Engineer: An arginine on a helix of our target, an Lrp/AsnC family transcriptional regulator from Streptomyces, meets both an aspartate and a tryptophan of the starting nanobody.

The target sequence is MIRGYTAVIEDSRAGMLQAFIEIRLLGATDSDEIEGIAESIPEIEESHSIAGTSDALLKLRVRDVKHLQQVINAVRRTGKVEGTKTFIIMNTWTRATARAGTP

The nanobody starts as QVQLVETGGGLVQTGGSLRLSCKASGRTSLIQIMGWFRQAPGKERDFVAKIYWDDGSTTYADSVKGRFTISRDNASNMVYLLMNNLKPEDTAVYYCAASQDWYEKATSVEQYSYWGQGTQVTVSS

How do they fit together?

Analyst: All structures and binding effects here are computed predictions, not laboratory measurements. Numbering runs sequentially along each chain, not by an antibody scheme, and residues are the binder's unless assigned to the target.

That arginine is target R76. In CDR2, D54 and D55 form salt bridges in the target's R76–R77 patch. In CDR1, L30 rests on target I88 and Q32 hydrogen-bonds to target Q69. CDR3 follows a target strand: D101 pairs with target K85, while W102 and E104 make backbone hydrogen bonds to target T84 and E82. Each variant is built on, and compared with, the best design so far, called the template.

Engineer: Would you expect Y52→F/Y103→F to destabilise the complex?

Analyst: Yes, it is predicted to be destabilised, with no reliable pose. Both mutations remove a hydroxyl. Y52 in CDR2 only grazes target R76, but Y103 hydrogen-bonds to target K85, so that loss may matter more.

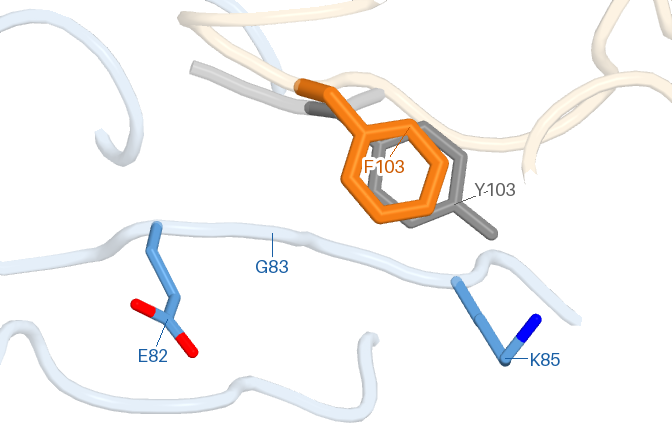
Y103→F is overlaid on the template's pose near target E82, G83 and K85, with the old side chain gray, the new orange and the target blue. These views use one predicted model apiece and draw its polar contacts as dashes; the discussion ignores those that don't recur across predictions.

Engineer: Is the D54→E/D101→V variant worse at binding than the template?

Analyst: Yes, far worse in the prediction, and it has no dependable placement. Valine cannot keep D101's salt bridge to target K85. Glutamate preserves D54's charge, but its extra length may spoil the hydrogen bond to target N73.

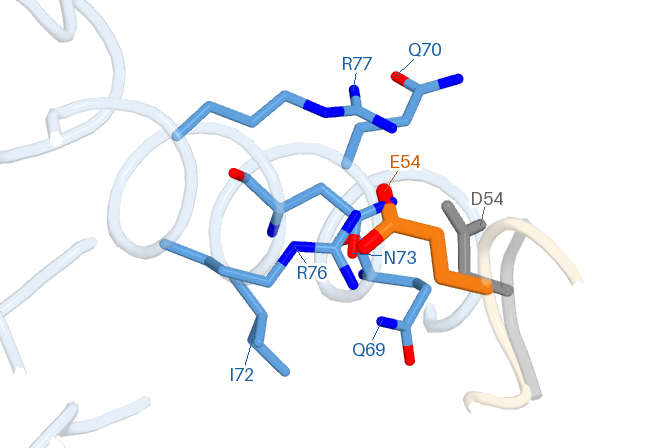
D54→E is overlaid on the template's pose near target N73, R76 and R77.

Engineer: After S29→L/Y103→W/E104→R, how well does this binder bind?

Analyst: Better than before, by prediction, so this becomes the template. R104 keeps the backbone bond to target E82, gains contact with target L26 and hydrogen-bonds to the backbone of target V81. A positive side chain plausibly suits that acidic neighbour better. W103 trades the hydrogen bond to target K85 for packing against target G83, where the absent side chain leaves room for a broad ring. L29 only brushes target V65 and Q69. No one mutation can take the credit.

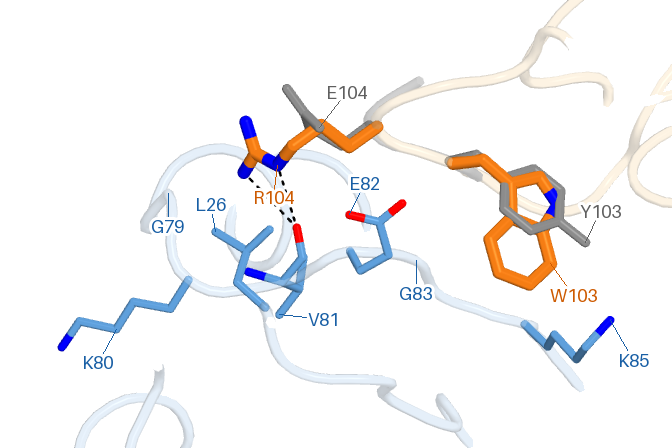
E104→R and Y103→W appear with target L26, V81, E82, G83 and K85.

Engineer: Predict the direction in which D54→Y/D101→Y/R104→K shifts affinity.

Analyst: Downward; predicted affinity drops sharply, and the pose is uncertain. The tyrosines remove the charges that pair with target R76 and K85, while lysine may not reproduce arginine's bond to the target V81 backbone.

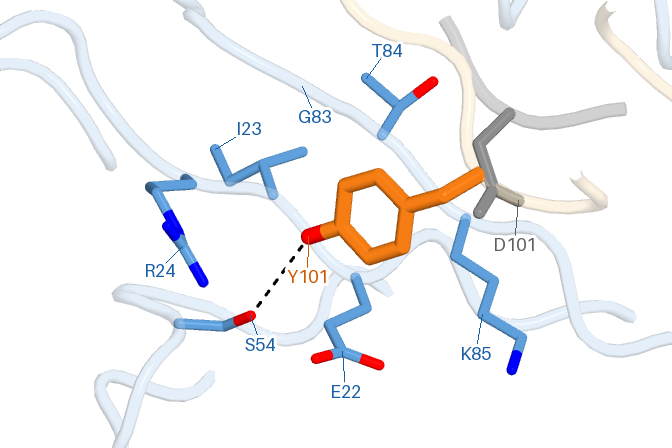
D101→Y appears with target R24, T84 and K85.

Engineer: Does L29→I/L30→R leave affinity intact?

Analyst: No, predicted affinity falls steeply, with no convincing pose. L29 makes little contact, but L30 lies against target V65 and I88, a hydrophobic patch that probably accommodates a charge poorly.

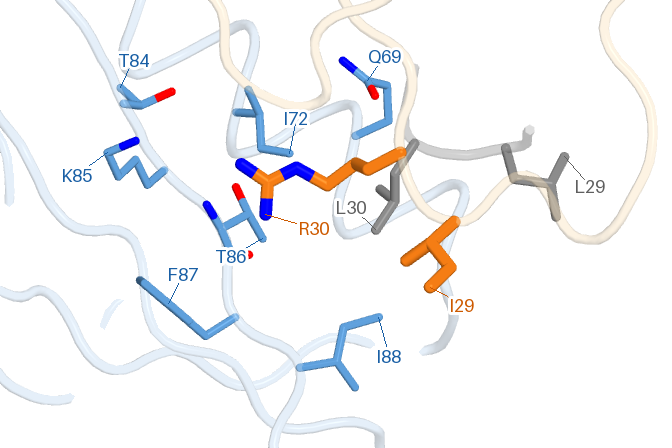
L30→R and L29→I are overlaid on the template's pose near target Q69, I72 and I88.

Engineer: Would you expect W102→I/W103→Y/K105→Y to destabilise the complex?

Analyst: Yes, severe destabilisation is predicted, without a settled pose. W102 spans target R76, V81, E82 and G83, a surface isoleucine is probably too small to cover. The ring over target G83 at 103 also shrinks, while K105 has no steady contact to lose.

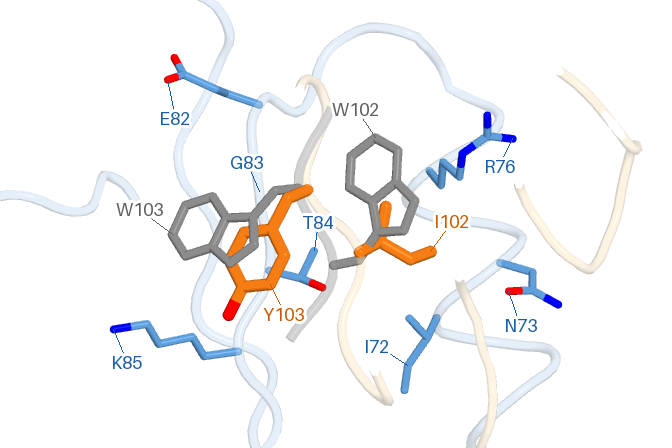
W102→I and W103→Y appear with target R76, E82, G83 and T84.

Engineer: Is the I31→L/Q111→Y variant worse at binding than the template?

Analyst: No, it is predicted to be better, and both mutations carry forward. Position 31 in CDR1 has no steady target contact before or after, and Y111 in CDR3 gains only a glancing one with target E82. Elsewhere, W103 now reaches target R24. The loops may settle differently, but direct contacts do little to explain the gain.

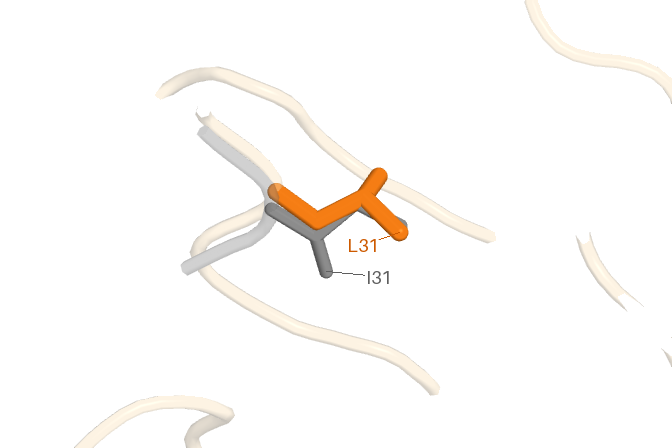
I31→L appears with no target residue close enough to draw.

Engineer: After Q32→R/W103→Y/R104→S, how well does it bind?

Analyst: Much less well, the prediction suggests, with no trustworthy pose. The mutations disturb Q32's hydrogen bond to target Q69, W103's packing on target R24, G83 and K85, and R104's reach to target L26. Any of these could contribute.

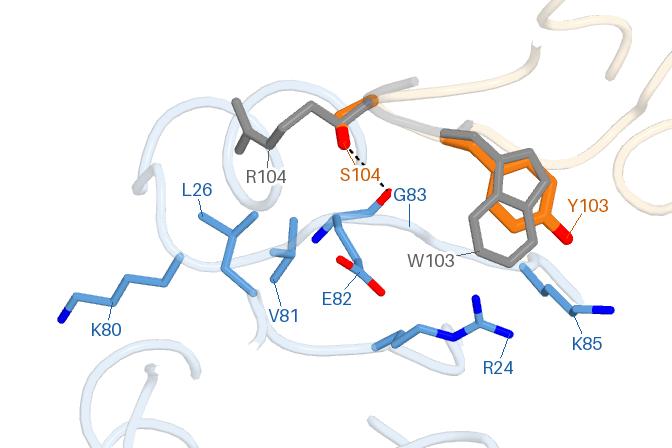
R104→S and W103→Y appear with target R24, L26, E82 and G83.

Engineer: Which way does W102→R/R104→V shift affinity?

Analyst: Far downward in the prediction, and no clear pose emerges. Arginine at 102 would put a positive charge beside target R76, where the indole ring packs. Valine's side chain cannot replace R104's hydrogen bond to target V81.

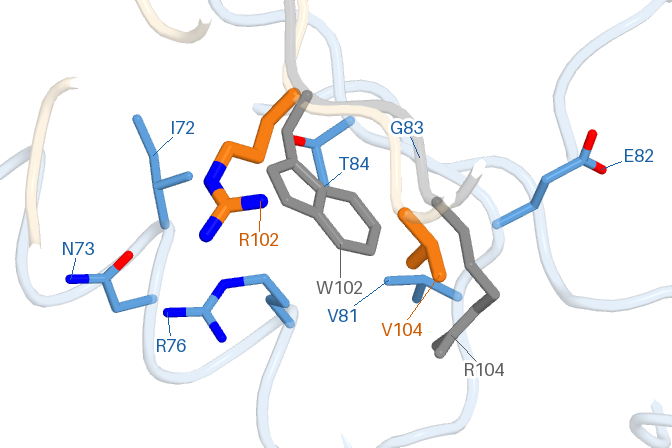
W102→R and R104→V appear with target R76, V81 and E82.

Engineer: Does L30→Y/D101→E/Y111→A leave affinity intact?

Analyst: No, computed affinity drops heavily, leaving the placement unresolved. L30 fits among target V65, L68, T86 and I88, where tyrosine may be too bulky. Glutamate could misalign the salt bridge to target K85, and alanine removes the ring that skims target E82.

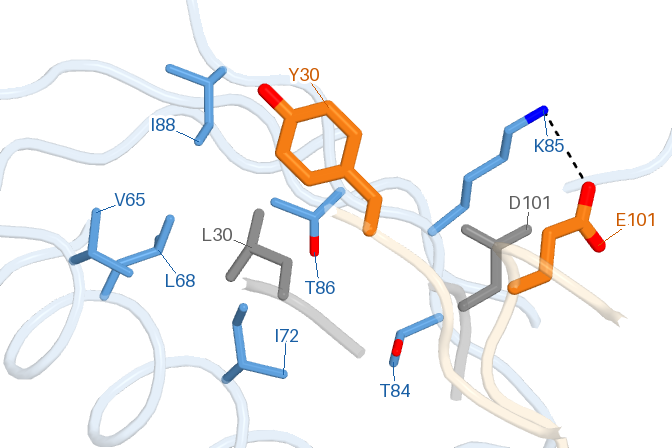
L30→Y and D101→E appear with target V65, L68, K85 and I88.

Engineer: Would you expect D54→T/D55→Q to destabilise the complex?

Analyst: Yes, it is predicted to be less stable, though it still docks. T54 touches target Q69 and Q55 lies against target R76, but both salt bridges to that arginine and the hydrogen bond to target N73 disappear. Neutral packing seems a poor substitute on this basic helix.

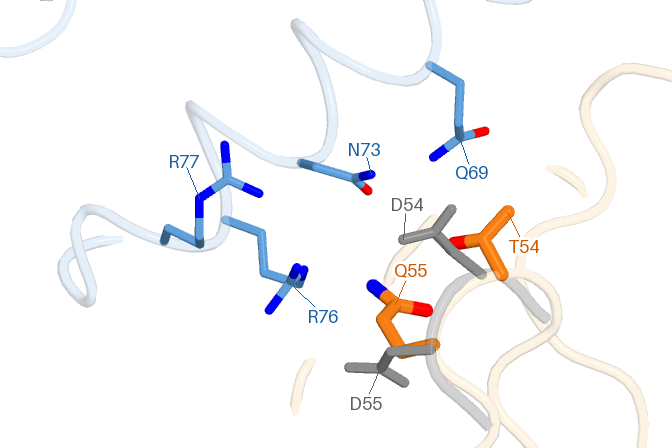
D54→T and D55→Q appear with target Q69, N73, R76 and R77.

Engineer: Is the W102→F/W103→Y variant worse at binding than the template?

Analyst: Yes, it is modelled as far worse, despite retaining a pose. F102 keeps the backbone bond to target T84 and most packing partners, but loses target E82. Y103 hydrogen-bonds to target K85 in place of packing across target R24, G83 and K85. Aromatic character alone appears insufficient; the larger rings probably matter at one or both positions.

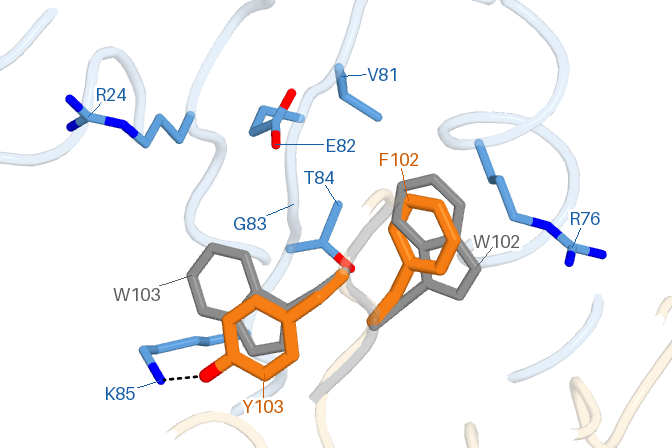
W102→F and W103→Y appear with target R24, R76, E82, G83 and K85.

Engineer: After L29→M/D101→I/R104→W, how well does it bind?

Analyst: It is expected to bind far less well, and its orientation is unclear. Isoleucine forfeits the salt bridge to target K85, and tryptophan replaces a flexible positive side chain with rigid bulk beside target E82. Methionine may also alter L29's packing against target V65.

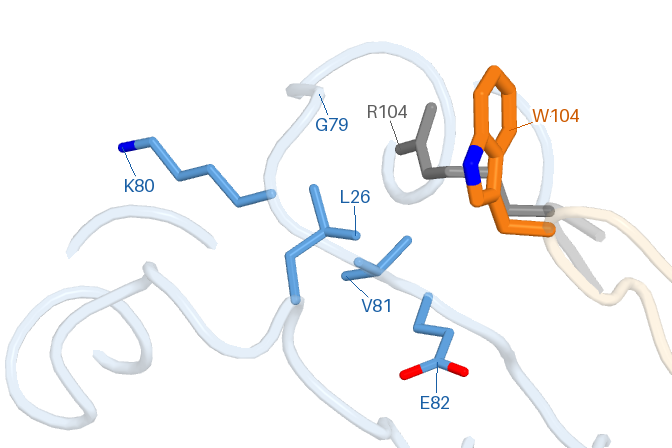
R104→W is overlaid on the template's pose near target L26, V81 and E82.

Engineer: Predict how Q32→V/R104→I shifts affinity.

Analyst: Downward; a large loss is predicted, with no reliable docking. Both new side chains are branched hydrocarbons, unable to supply the side-chain hydrogen bonds that Q32 makes to target Q69 and R104 to target V81.

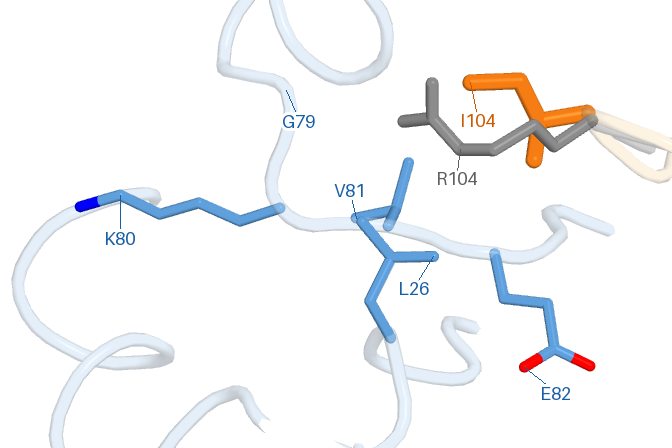
R104→I appears with target L26, V81 and E82.

Engineer: Does R104→P/V109→T leave affinity intact?

Analyst: No, predicted affinity plunges, and the pose is undetermined. V109 in CDR3 has no steady target contact, making proline the likelier cause. It lacks a backbone amide hydrogen and restricts the loop, which could break the pairing with target E82.

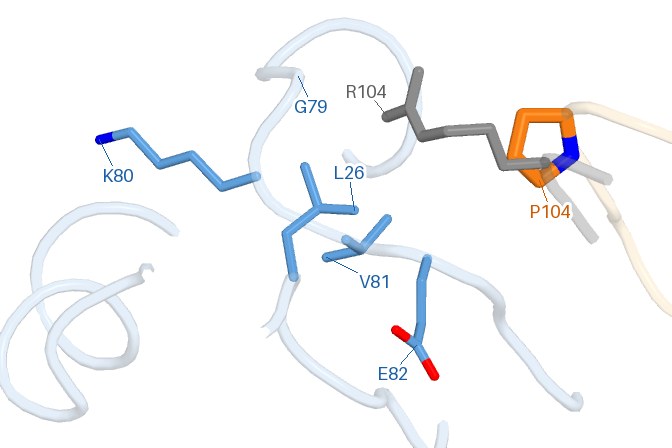
R104→P appears with target L26, V81 and E82.

Engineer: Would you expect D101→N/W103→E to destabilise the complex?

Analyst: Yes, the modelled complex is destabilised, although it holds a pose. N101 still touches target K85 but loses the salt bridge. E103 gives up tryptophan's packing for a salt bridge to target R24, and D54 gains packing against target N73. Those gains apparently fail to cover the losses.

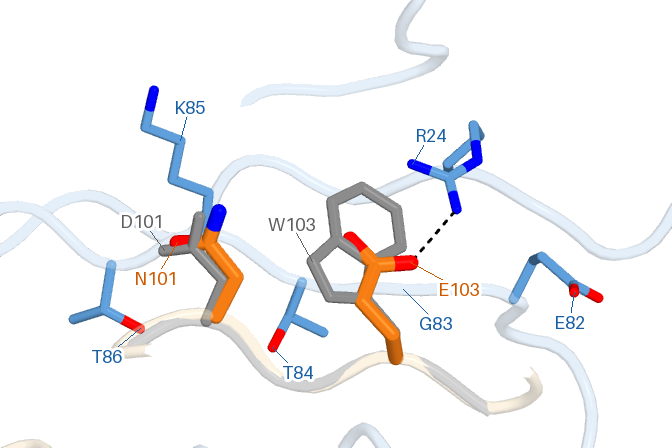
W103→E and D101→N appear with target R24, G83 and K85.

Engineer: Is the L30→W/W102→L/W103→Y variant worse at binding than the template?

Analyst: Yes, far worse by prediction, with no credible pose. Tryptophan may crowd L30's site by target V65 and I88, while the smaller CDR3 side chains probably cover less of the strand around target G83.

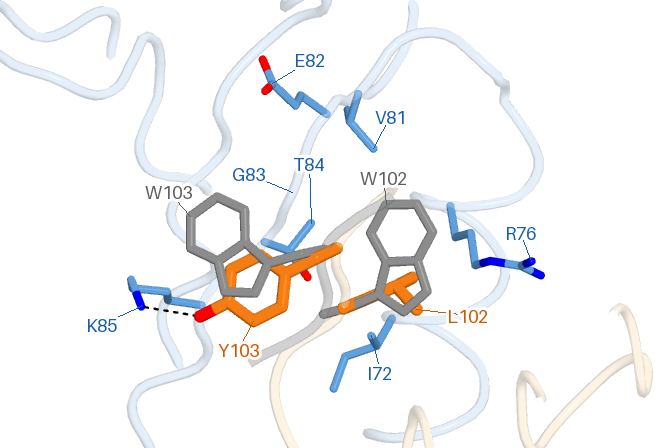
W102→L and W103→Y appear with target R76, V81, G83 and K85.

Engineer: Which design comes out best overall?

Analyst: The one carrying S29→L/I31→L/Y103→W/E104→R/Q111→Y. It is predicted to bind far better than the start, with moderate confidence in its interface.

Its sequence is QVQLVETGGGLVQTGGSLRLSCKASGRTLLLQIMGWFRQAPGKERDFVAKIYWDDGSTTYADSVKGRFTISRDNASNMVYLLMNNLKPEDTAVYYCAASQDWWRKATSVEYYSYWGQGTQVTVSS

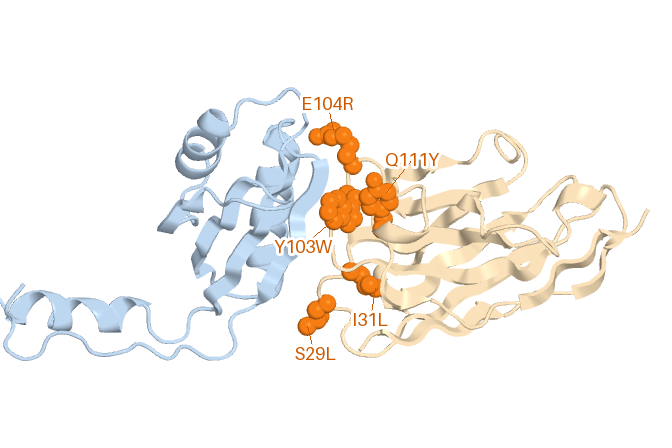
The whole final complex shows the target in pale blue and the binder in pale orange, with side chains that differ from the start as orange spheres.

Engineer: What does this target want from a binder?

Analyst: The predictions favor a CDR3 that pairs its backbone with target E82 and T84 and covers that strand with large side chains. That means aspartate at 101 for target K85, tryptophans at 102 and 103 around target G83, reaching target R76 and R24 respectively, and arginine at 104 beside target L26, V81 and E82.

Along the helix, they favor aspartates at 54 and 55 for target N73 and R76, and a hydrogen-bonding glutamine at 32 for target Q69. Leucines at 29 and 30 suit the hydrophobic patch around target V65. L31 and Y111 help as a pair, for unclear reasons.

The predictions disfavor variants that neutralise or lengthen the aspartates, shrink the tryptophans, put charge or bulk at 30, or replace R104, even with lysine. Because every variant combines mutations, these single-position preferences remain inferences.